# Fitting a minibinder to a DMP19 surface

The surface this binder covers is mostly helical, with exposed tryptophans, a cluster of polar side chains and several glutamates. It belongs to a bacterial DNA mimic protein DMP19 C-terminal domain-containing protein, possibly just one domain of it. The binder is a 69-residue miniprotein. Every structure and outcome here is computed, and nothing is measured.

Target sequence: MAQNYPDSFDAVSDRVDSIGFDALSEKEQAIYTIWWLEAEVNNGGFHQYFWNSAGDNAAVALKSLKDIGATQTASLLQQAVNIAFNGKLPESREDRQIQLEIEEESKFEKLGELDFEFYEYSENFYELLDDYVAE

Starting binder: MSLDERRARRFFQEQFLGYYEAYKAGEPFSPRQIFVIRQDLRENAEYVPYFSEEQRKEYDEFLEYLRRQ

Predicted starting complex, target first:
């Protein structure tokens, strides 16, 4: 378990508000995007993650998961992108919402299977993130 | 059903209702959960005009609860 997980995110979130996401370091981007990925998927699955603004940073979240060595979680996110968007993340939230509505019931079912795998927390990605940030 | 009405129904059923039911059950939200919930509701506020009268009452009740947190 990451001991300072909430404090690290709060500081990074404040920096996003002041200087914007793109100005964050790679470590800060990993903290921010993985936190939002976990928060939204835990609350409403990959469908909620992609529907909400957290999904704007899905490509960075995927890169960050790979960078910290969270390969199982990265694989789940990649599979979710394949299901929802045929492997190509749309450029905007509105375009993501349009794509999610295509074959919506089938996408809900398939994404739900990935949600259940995510909820197992078989990979301790917060521990991996803490190790990565401490490096 | 218009696109906006369909999106409002989805937001209500798939995001809002889970939060509302937890609130009605008396389960406390942590400060981090409040932060996420406020952001999610803010991002989807454009769909609120398309809520039914009953949905709008539940939404307004929950917003009042969140205001006091």
């Amino acid at each position: 378990m990451a001991q300072n997980y909430p404090d690290s995110f709060d500081a990074v979130s404040d920096r996003v508000d002041s200087i914007g996401f793109d100005a964050l370091s790679e470590k800060e981007q990993a903290i921010y995007t993985i936190w939002w990925l976990e928060a939204e998927v835990n609350n409403g699955g990959f469908h909620q993650y992609f529907w909400n603004s957290a999904g704007d940073n899905a490509a960075v979240a995927l890169k960050s998961l790979k960078d910290i060595g969270a390969t199982q979680t990265a694989s789940l996110l990649q599979q979710a992108v394949n299901i929802a968007f045929n492997g190509k993340l749309p450029e905007s939230r509105e375009d993501r919402q349009i794509q999610l509505e295509i074959e919506e019931e089938s996408k809900f079912e398939k994404l739900g299977e990935l949600d259940f795998e995510f909820y197992e927390y078989s990979e301790n990605f917060y521990e991996l993130l803490d190790d990565y940030v401490a490096e | 059903m218009s696109l906006d009405e369909r999106r409002a129904r989805r937001f209500f059923q798939e995001q809002f209702l889970g939060y509302y039911e937890a609130y009605k059950a008396g389960e406390p939200f942590s400060p981090r959960q409040i932060f996420v919930i406020r952001q999610d509701l803010r991002e989807n506020a454009e769909y609120v005009p398309y809520f039914s009268e009953e949905q709008r009452k539940e939404y307004d009740e929950f917003l009042e609860y969140l205001r006091r947190q």

The binder's first helix runs past target H47, W51, E101, E104 and F108. Its second covers target W35 and W36 and reaches N52, S53 and R93. All mutations are in the binder, and each variant is compared with the baseline, the best design so far.

## E14L and D40Y

Suppose E14L and D40Y are present. Is this predicted to be a poorer binder? Yes, a far poorer one.

Leucine packs against target F108, as the glutamate does. Tyrosine, however, only leans on target Q48 and N52, where binder D40 makes hydrogen bonds. Binder Q15 and Y19 lose their bonds to that pair too, suggesting a disrupted polar network.

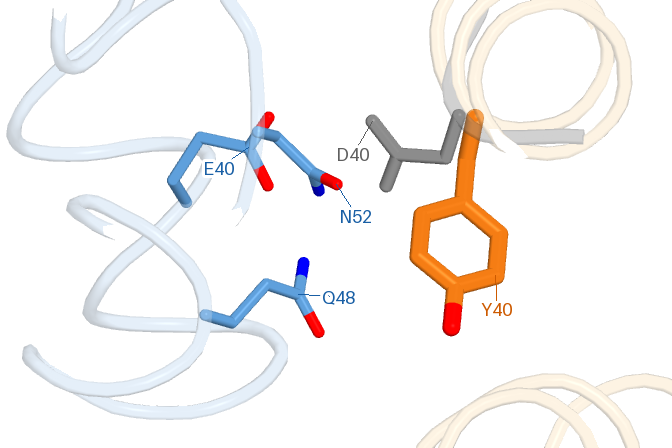
D40Y beside target E40, Q48 and N52, with the old side chain gray, the new one orange and the target's residues blue. The close-ups each come from a single predicted structure, whose polar contacts are dashed; the description keeps to bonds found in a majority of the models.

## V36L and D40M

What do V36L and D40M do to predicted affinity? They lower it sharply.

Leucine keeps target W36 and trades W35 for A39. Methionine finds no lasting contact, and binder Y19 again lets go of target Q48. Removing D40 relieves a close approach to the like-charged target E40, but its hydrogen bonds may be worth more.

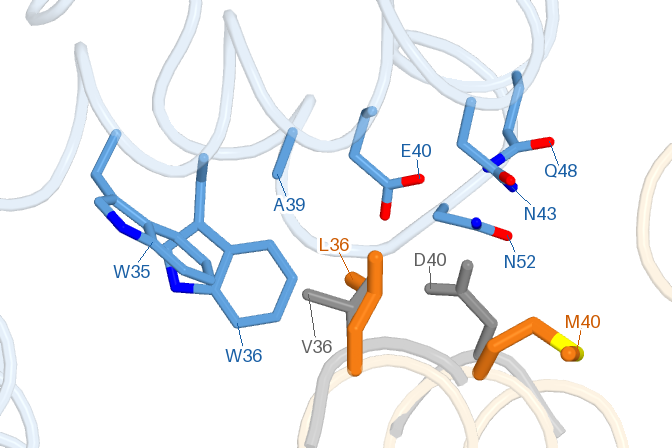
V36L and D40M with target W35, W36, A39, Q48 and N52.

## R7V and Y19H

Should we expect R7V and Y19H to leave binding intact, or change it? The prediction is a large change for the worse.

Valine still touches target W51 but has no charge to preserve the salt bridge with E101. The shorter histidine only grazes target N43, whereas tyrosine hydrogen-bonds to N43 and Q48. Either loss could matter.

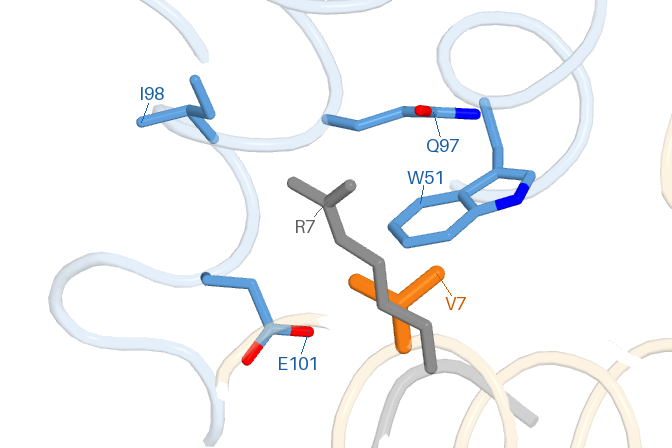
R7V with target W51, Q97, I98 and E101.

## R10K, F35D and E43M

True or false: R10K, F35D and E43M change predicted binding very little. False; it deteriorates greatly.

The variant has no reliable placement on the target, so we can only consider what is replaced. Binder R10 forms a salt bridge with target E104, binder F35 packs against target F9, W35 and W36, and binder E43 hydrogen-bonds to target S53. Lysine preserves charge, but aspartate suits aromatic packing poorly and methionine lacks the carboxylate.

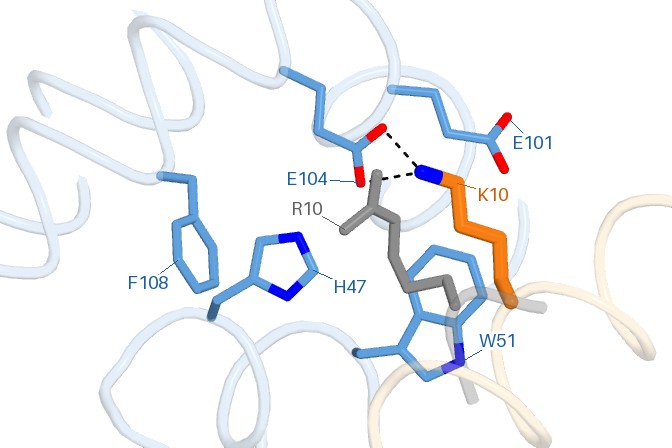
R10K with target H47, W51, E101, E104 and F108.

## Q15E and E43R

Suppose we introduce Q15E and E43R. Does predicted binding weaken? Yes, drastically.

Again the docking is uncertain. Q15E puts a charge where a neutral amide meets target Q48 and N52. E43R replaces an acceptor for target S53 with a donor and may bring positive charge close to target R93. Both are plausible causes.

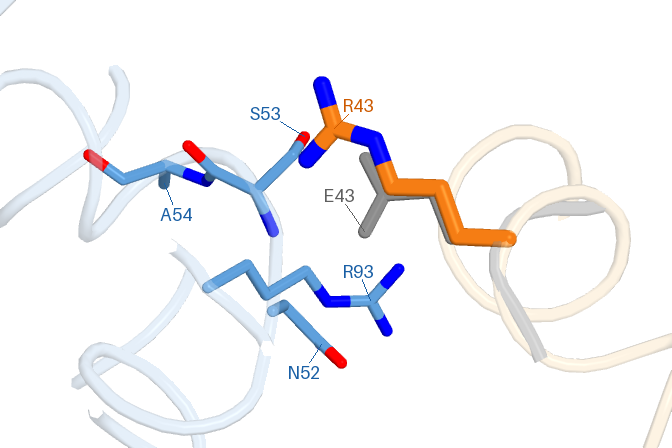
E43R with target N52, S53, A54 and R93, the variant laid onto the earlier design's pose.

## R6E and E43F

Where do R6E and E43F take predicted affinity? Far down.

No convincing bound arrangement emerges. Binder R6 only brushes target E101, but a glutamate there could be repelled. Phenylalanine has no polar group to take over the side-chain bonds to target S53.

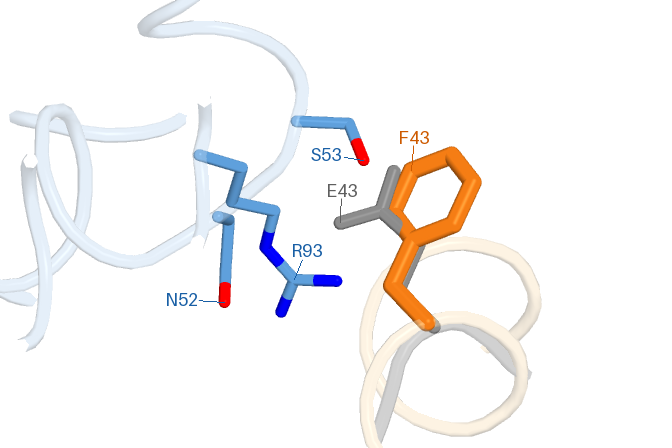
E43F with target N52, S53 and R93.

## E43S and Y47H

Should E43S and Y47H leave modelled binding intact? No, they change it for the worse.

Serine keeps the backbone hydrogen bond to target R93 but loses the bonds to S53, probably for lack of reach. The new histidine scarcely meets target W51, on which the tyrosine rests. The decline is milder than with the earlier replacements of binder E43, though the accompanying mutations differ.

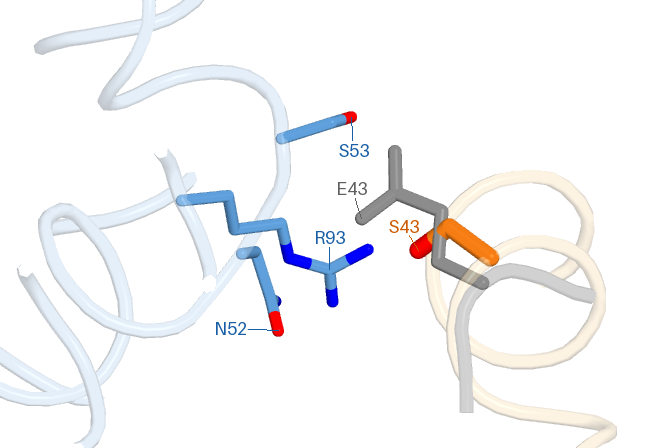
E43S with target N52, S53 and R93.

## R7P, F35N and V36D

True or false: R7P, F35N and V36D make little difference to predicted binding. False; it falls steeply.

This complex cannot be modelled with confidence. Proline removes the salt bridge to target E101 and tends to distort helices. Asparagine and aspartate put polar groups where hydrophobic side chains cover target W35 and W36, an exchange that is likely costly.

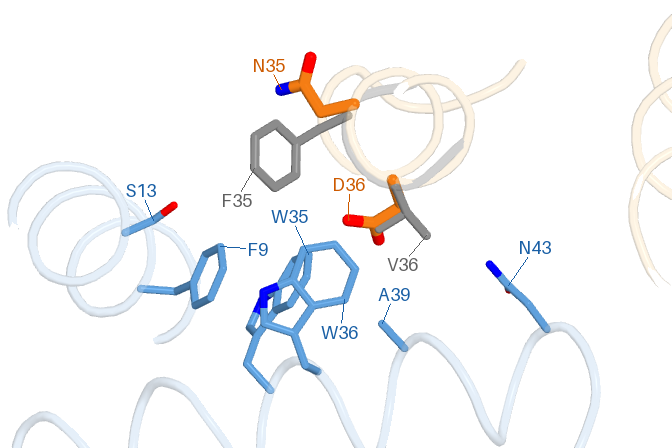
F35N and V36D with target F9, W35, W36 and A39, the variant laid onto the earlier design's pose.

## R7K, Q39H and Y47L

Suppose R7K, Q39H and Y47L are present. Is the predicted result a poorer binder? No, a better one.

Lysine stays against target W51 and exchanges E101 for a salt bridge with E94 and a hydrogen bond to Q97. Binder L3 also settles against target I98. Histidine packs against target W36 as glutamine does, while the new leucine makes no sustained contact, so a ring at binder position 47 seems dispensable. The credit cannot be divided, and all three mutations enter the baseline.

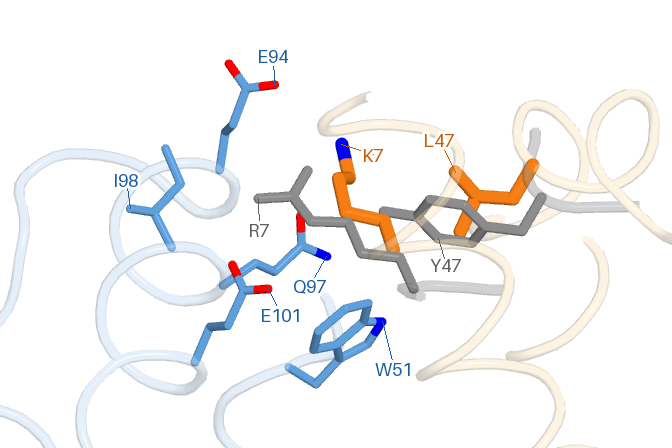
R7K and Y47L with target W51, E94, Q97, I98 and E101.

## Y19H and D40R

What do Y19H and D40R do to predicted affinity? They reduce it substantially.

Arginine turns the repulsion with target E40 into a salt bridge and hydrogen-bonds to target N43, but abandons Q48 and N52. Histidine again hardly reaches target N43, and binder L3, R6 and K7 lose packing. A new salt bridge does not guarantee a better interface.

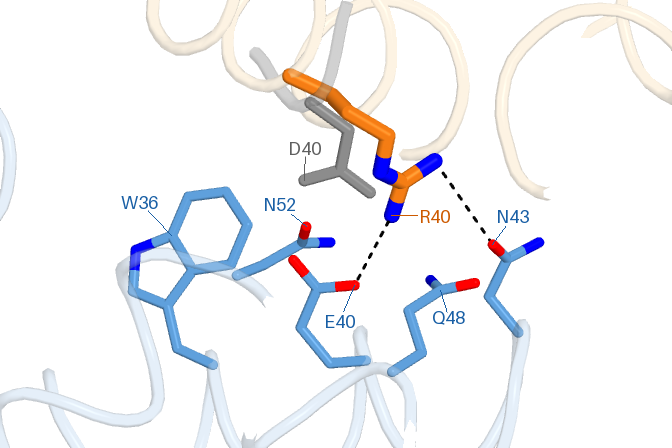
D40R with target W36, E40, N43, Q48 and N52.

## E14M and R32K

Should we expect E14M and R32K to preserve binding or alter it? They alter it for the better, by prediction.

Flexible, uncharged methionine packs against target H47 as well as F108, both of which binder R10 stops packing against. Lysine keeps arginine's contacts with target W35, E38 and Y126 and adds A39. Binder F11 now meets target W51. The added packing may explain the gain, and both mutations carry forward.

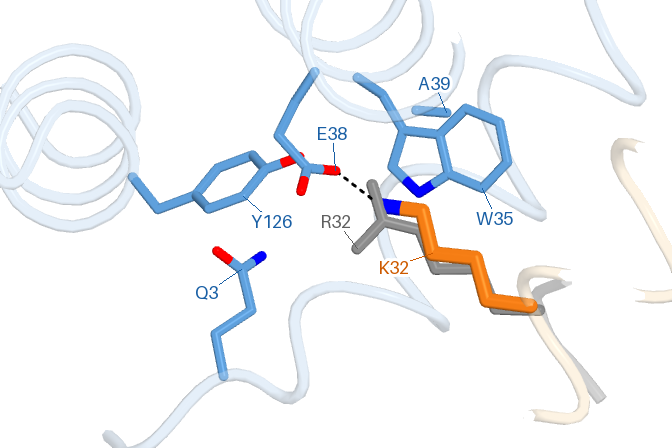
R32K with target W35, E38, A39 and Y126.

## Q33M and N44K

True or false: Q33M and N44K barely change predicted binding. False; it becomes much weaker.

Binder position 33 is marginal to the interface with either side chain. Binder N44, whose amide can both donate and accept, hydrogen-bonds to target W51, N52 and R93. Lysine can only donate and keeps just N52, making it the likelier cause. The first helix loses packing too.

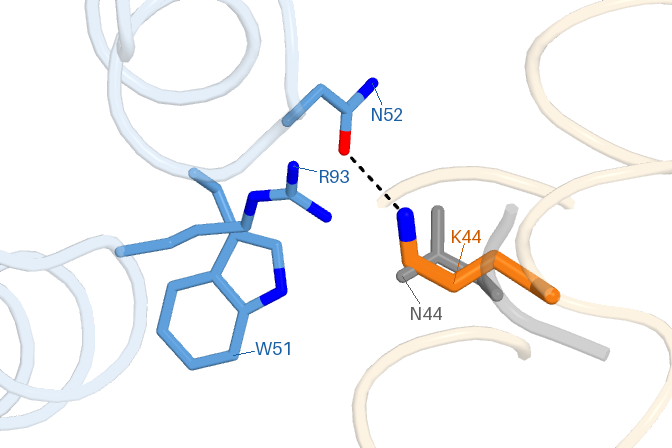
N44K with target W51, N52 and R93.

## R6Y and F35K

Suppose we make R6Y and F35K. Is the binder predicted to be poorer? Yes, by a wide margin.

Tyrosine packs against target W51 and E101 but gives up the salt bridge that binder R6 now makes with E101. Lysine finds a salt bridge with target D10 and keeps W35, yet loses W36. Binder F11 also leaves target W51. The new contacts apparently fail to repay these losses.

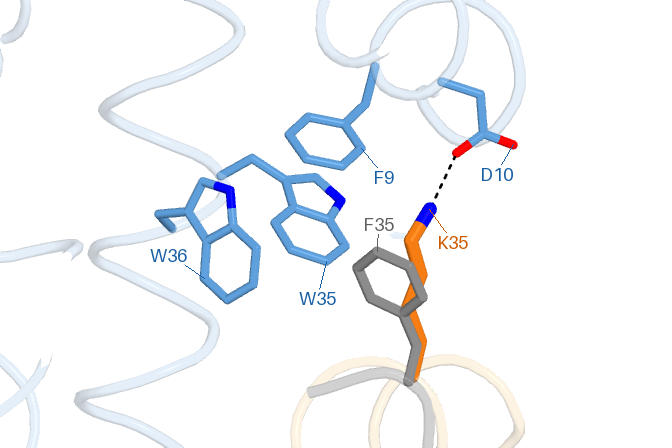
F35K with target F9, D10, W35 and W36.

## K32M and D40F

How do K32M and D40F affect predicted affinity? They lower it severely.

The variant finds no dependable position on the target. Methionine cannot reproduce lysine's bonds to target E38 and Y126, nor phenylalanine the aspartate's bonds to target Q48 and N52. Polar anchoring is probably lost at both sites.

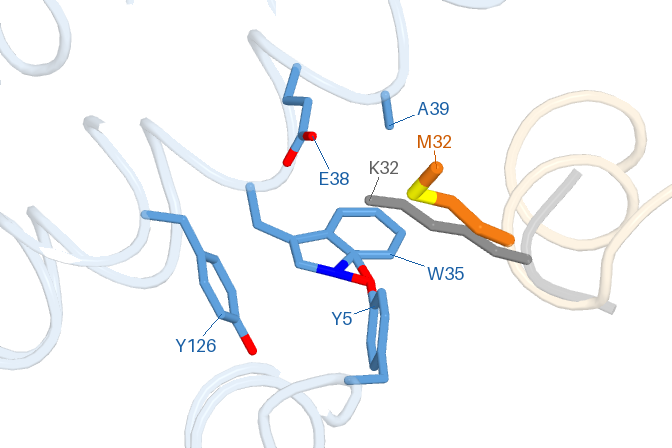
K32M with target Y5, W35, E38, A39 and Y126.

## F11W and Y19Q

Should F11W and Y19Q leave predicted binding as it is? No, they change it for the better.

Tryptophan offers target W51 a broader ring than phenylalanine. Glutamine retains the hydrogen bond to target N43, which histidine misses, and drops the one to Q48, so that bond appears expendable. Binder R10 and Q15 gain bonds to target H47, and R10 also reaches the backbone of target L100. These may outweigh binder Q15 releasing target N52 and binder K32 releasing target Y126. Both mutations join the baseline.

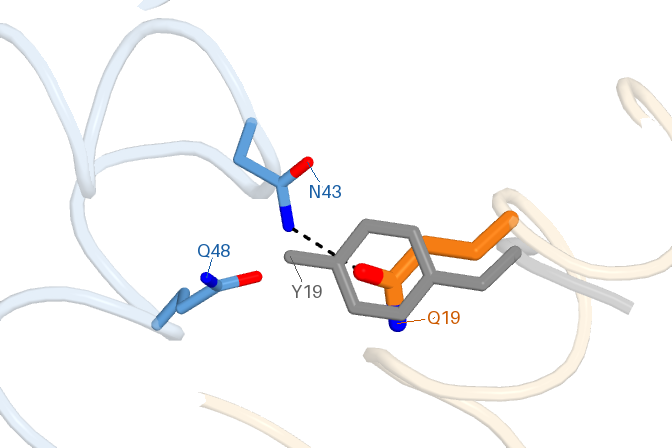
Y19Q with target N43 and Q48.

## K7Y and L47F

True or false: K7Y and L47F change predicted binding very little. False; it deteriorates.

Tyrosine packs against target W51, Q97 and I98 but forfeits the E94 salt bridge and Q97 hydrogen bond. Phenylalanine restores packing against target W51. Extra aromatic contact seems insufficient to replace lysine's polar interactions.

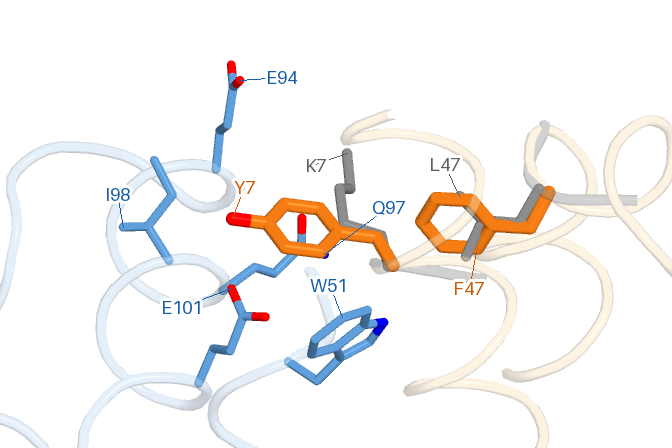
K7Y and L47F with target W51, E94, Q97, I98 and E101.

## R10H and E43D

Suppose R10H and E43D are present. Is this a poorer binder? No, it is predicted to be about as good.

Histidine keeps target H47 and W51 and hydrogen-bonds to E104 in place of arginine's salt bridge. Aspartate preserves the bonds to target S53 and adds a salt bridge with R93, suggesting that the carboxylate matters more than its exact reach. The baseline stays.

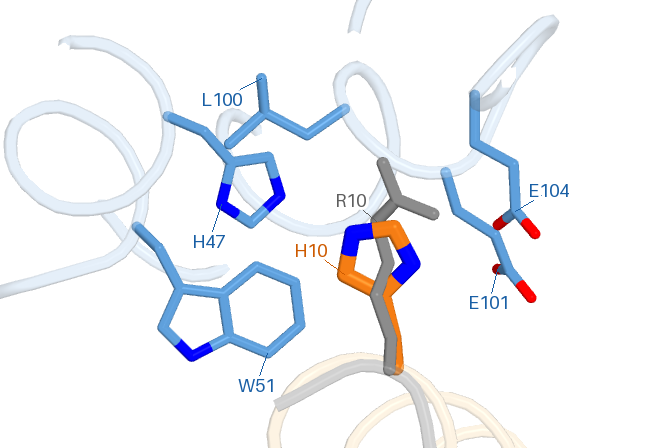
R10H with target H47, W51, L100, E101 and E104.

## R6K and R10Q

What do R6K and R10Q do to predicted affinity? They leave it essentially unchanged.

Lysine does not hold arginine's contact with target E101. Glutamine gives up the salt bridge to target E104 but hydrogen-bonds to H47 and the backbone of L100 and I102. Neither salt bridge appears essential here, and the baseline stands.

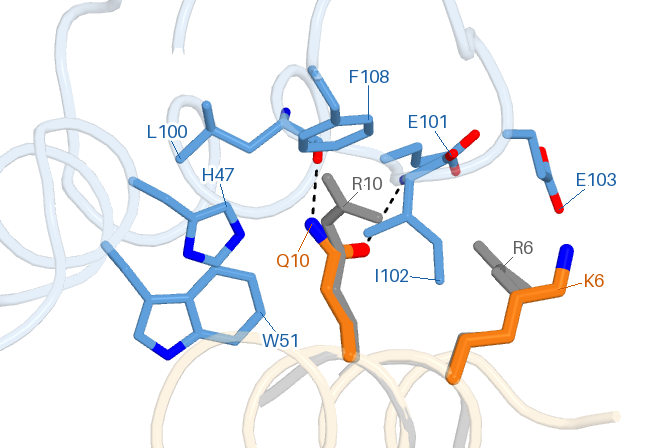
R10Q and R6K with target H47, W51, L100, E101 and I102.

## What this target wants

The best design carries R7K, F11W, E14M, Y19Q, R32K, Q39H and Y47L. Its interface is modelled with confidence, and its predicted binding is far better than the starting design's.

Final binder: MSLDERKARRWFQMQFLGQYEAYKAGEPFSPKQIFVIRHDLRENAELVPYFSEEQRKEYDEFLEYLRRQ

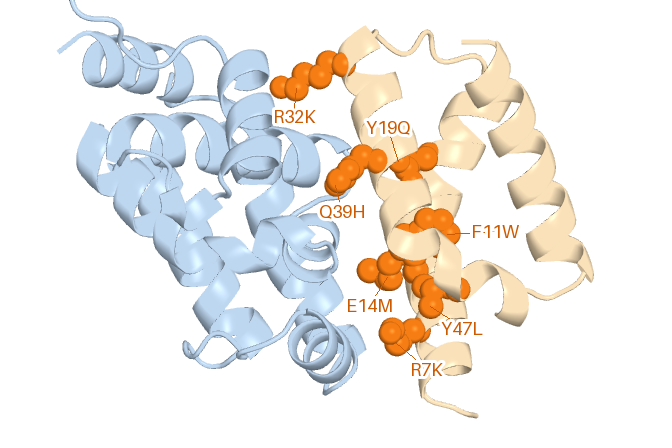
The final complex, with the target pale blue, the binder pale orange and side chains that differ from the start as orange spheres.

Because mutations come in groups, preferences at single positions remain inferences. On the binder's second helix, the predictions favor keeping D40 and N44 for hydrogen bonds around target N52, and a carboxylate at position 43 for target S53. They favor hydrophobic F35 and V36 over the patch around target W35 and W36, and a positive side chain at binder position 32 for target E38.

On the first helix, they favor lysine at 7 for target E94 and Q97, an aromatic ring at 11 for target W51, methionine at 14 for target H47 and F108, and glutamine at 19 for target N43. Binder position 10 accepts arginine, histidine or glutamine, each hydrogen-bonding to target H47.

The predictions argue against polar or charged replacements for binder F35, histidine at 19, and giving up the compact polar side chains at 40, 43 and 44, even for more packing or a new salt bridge.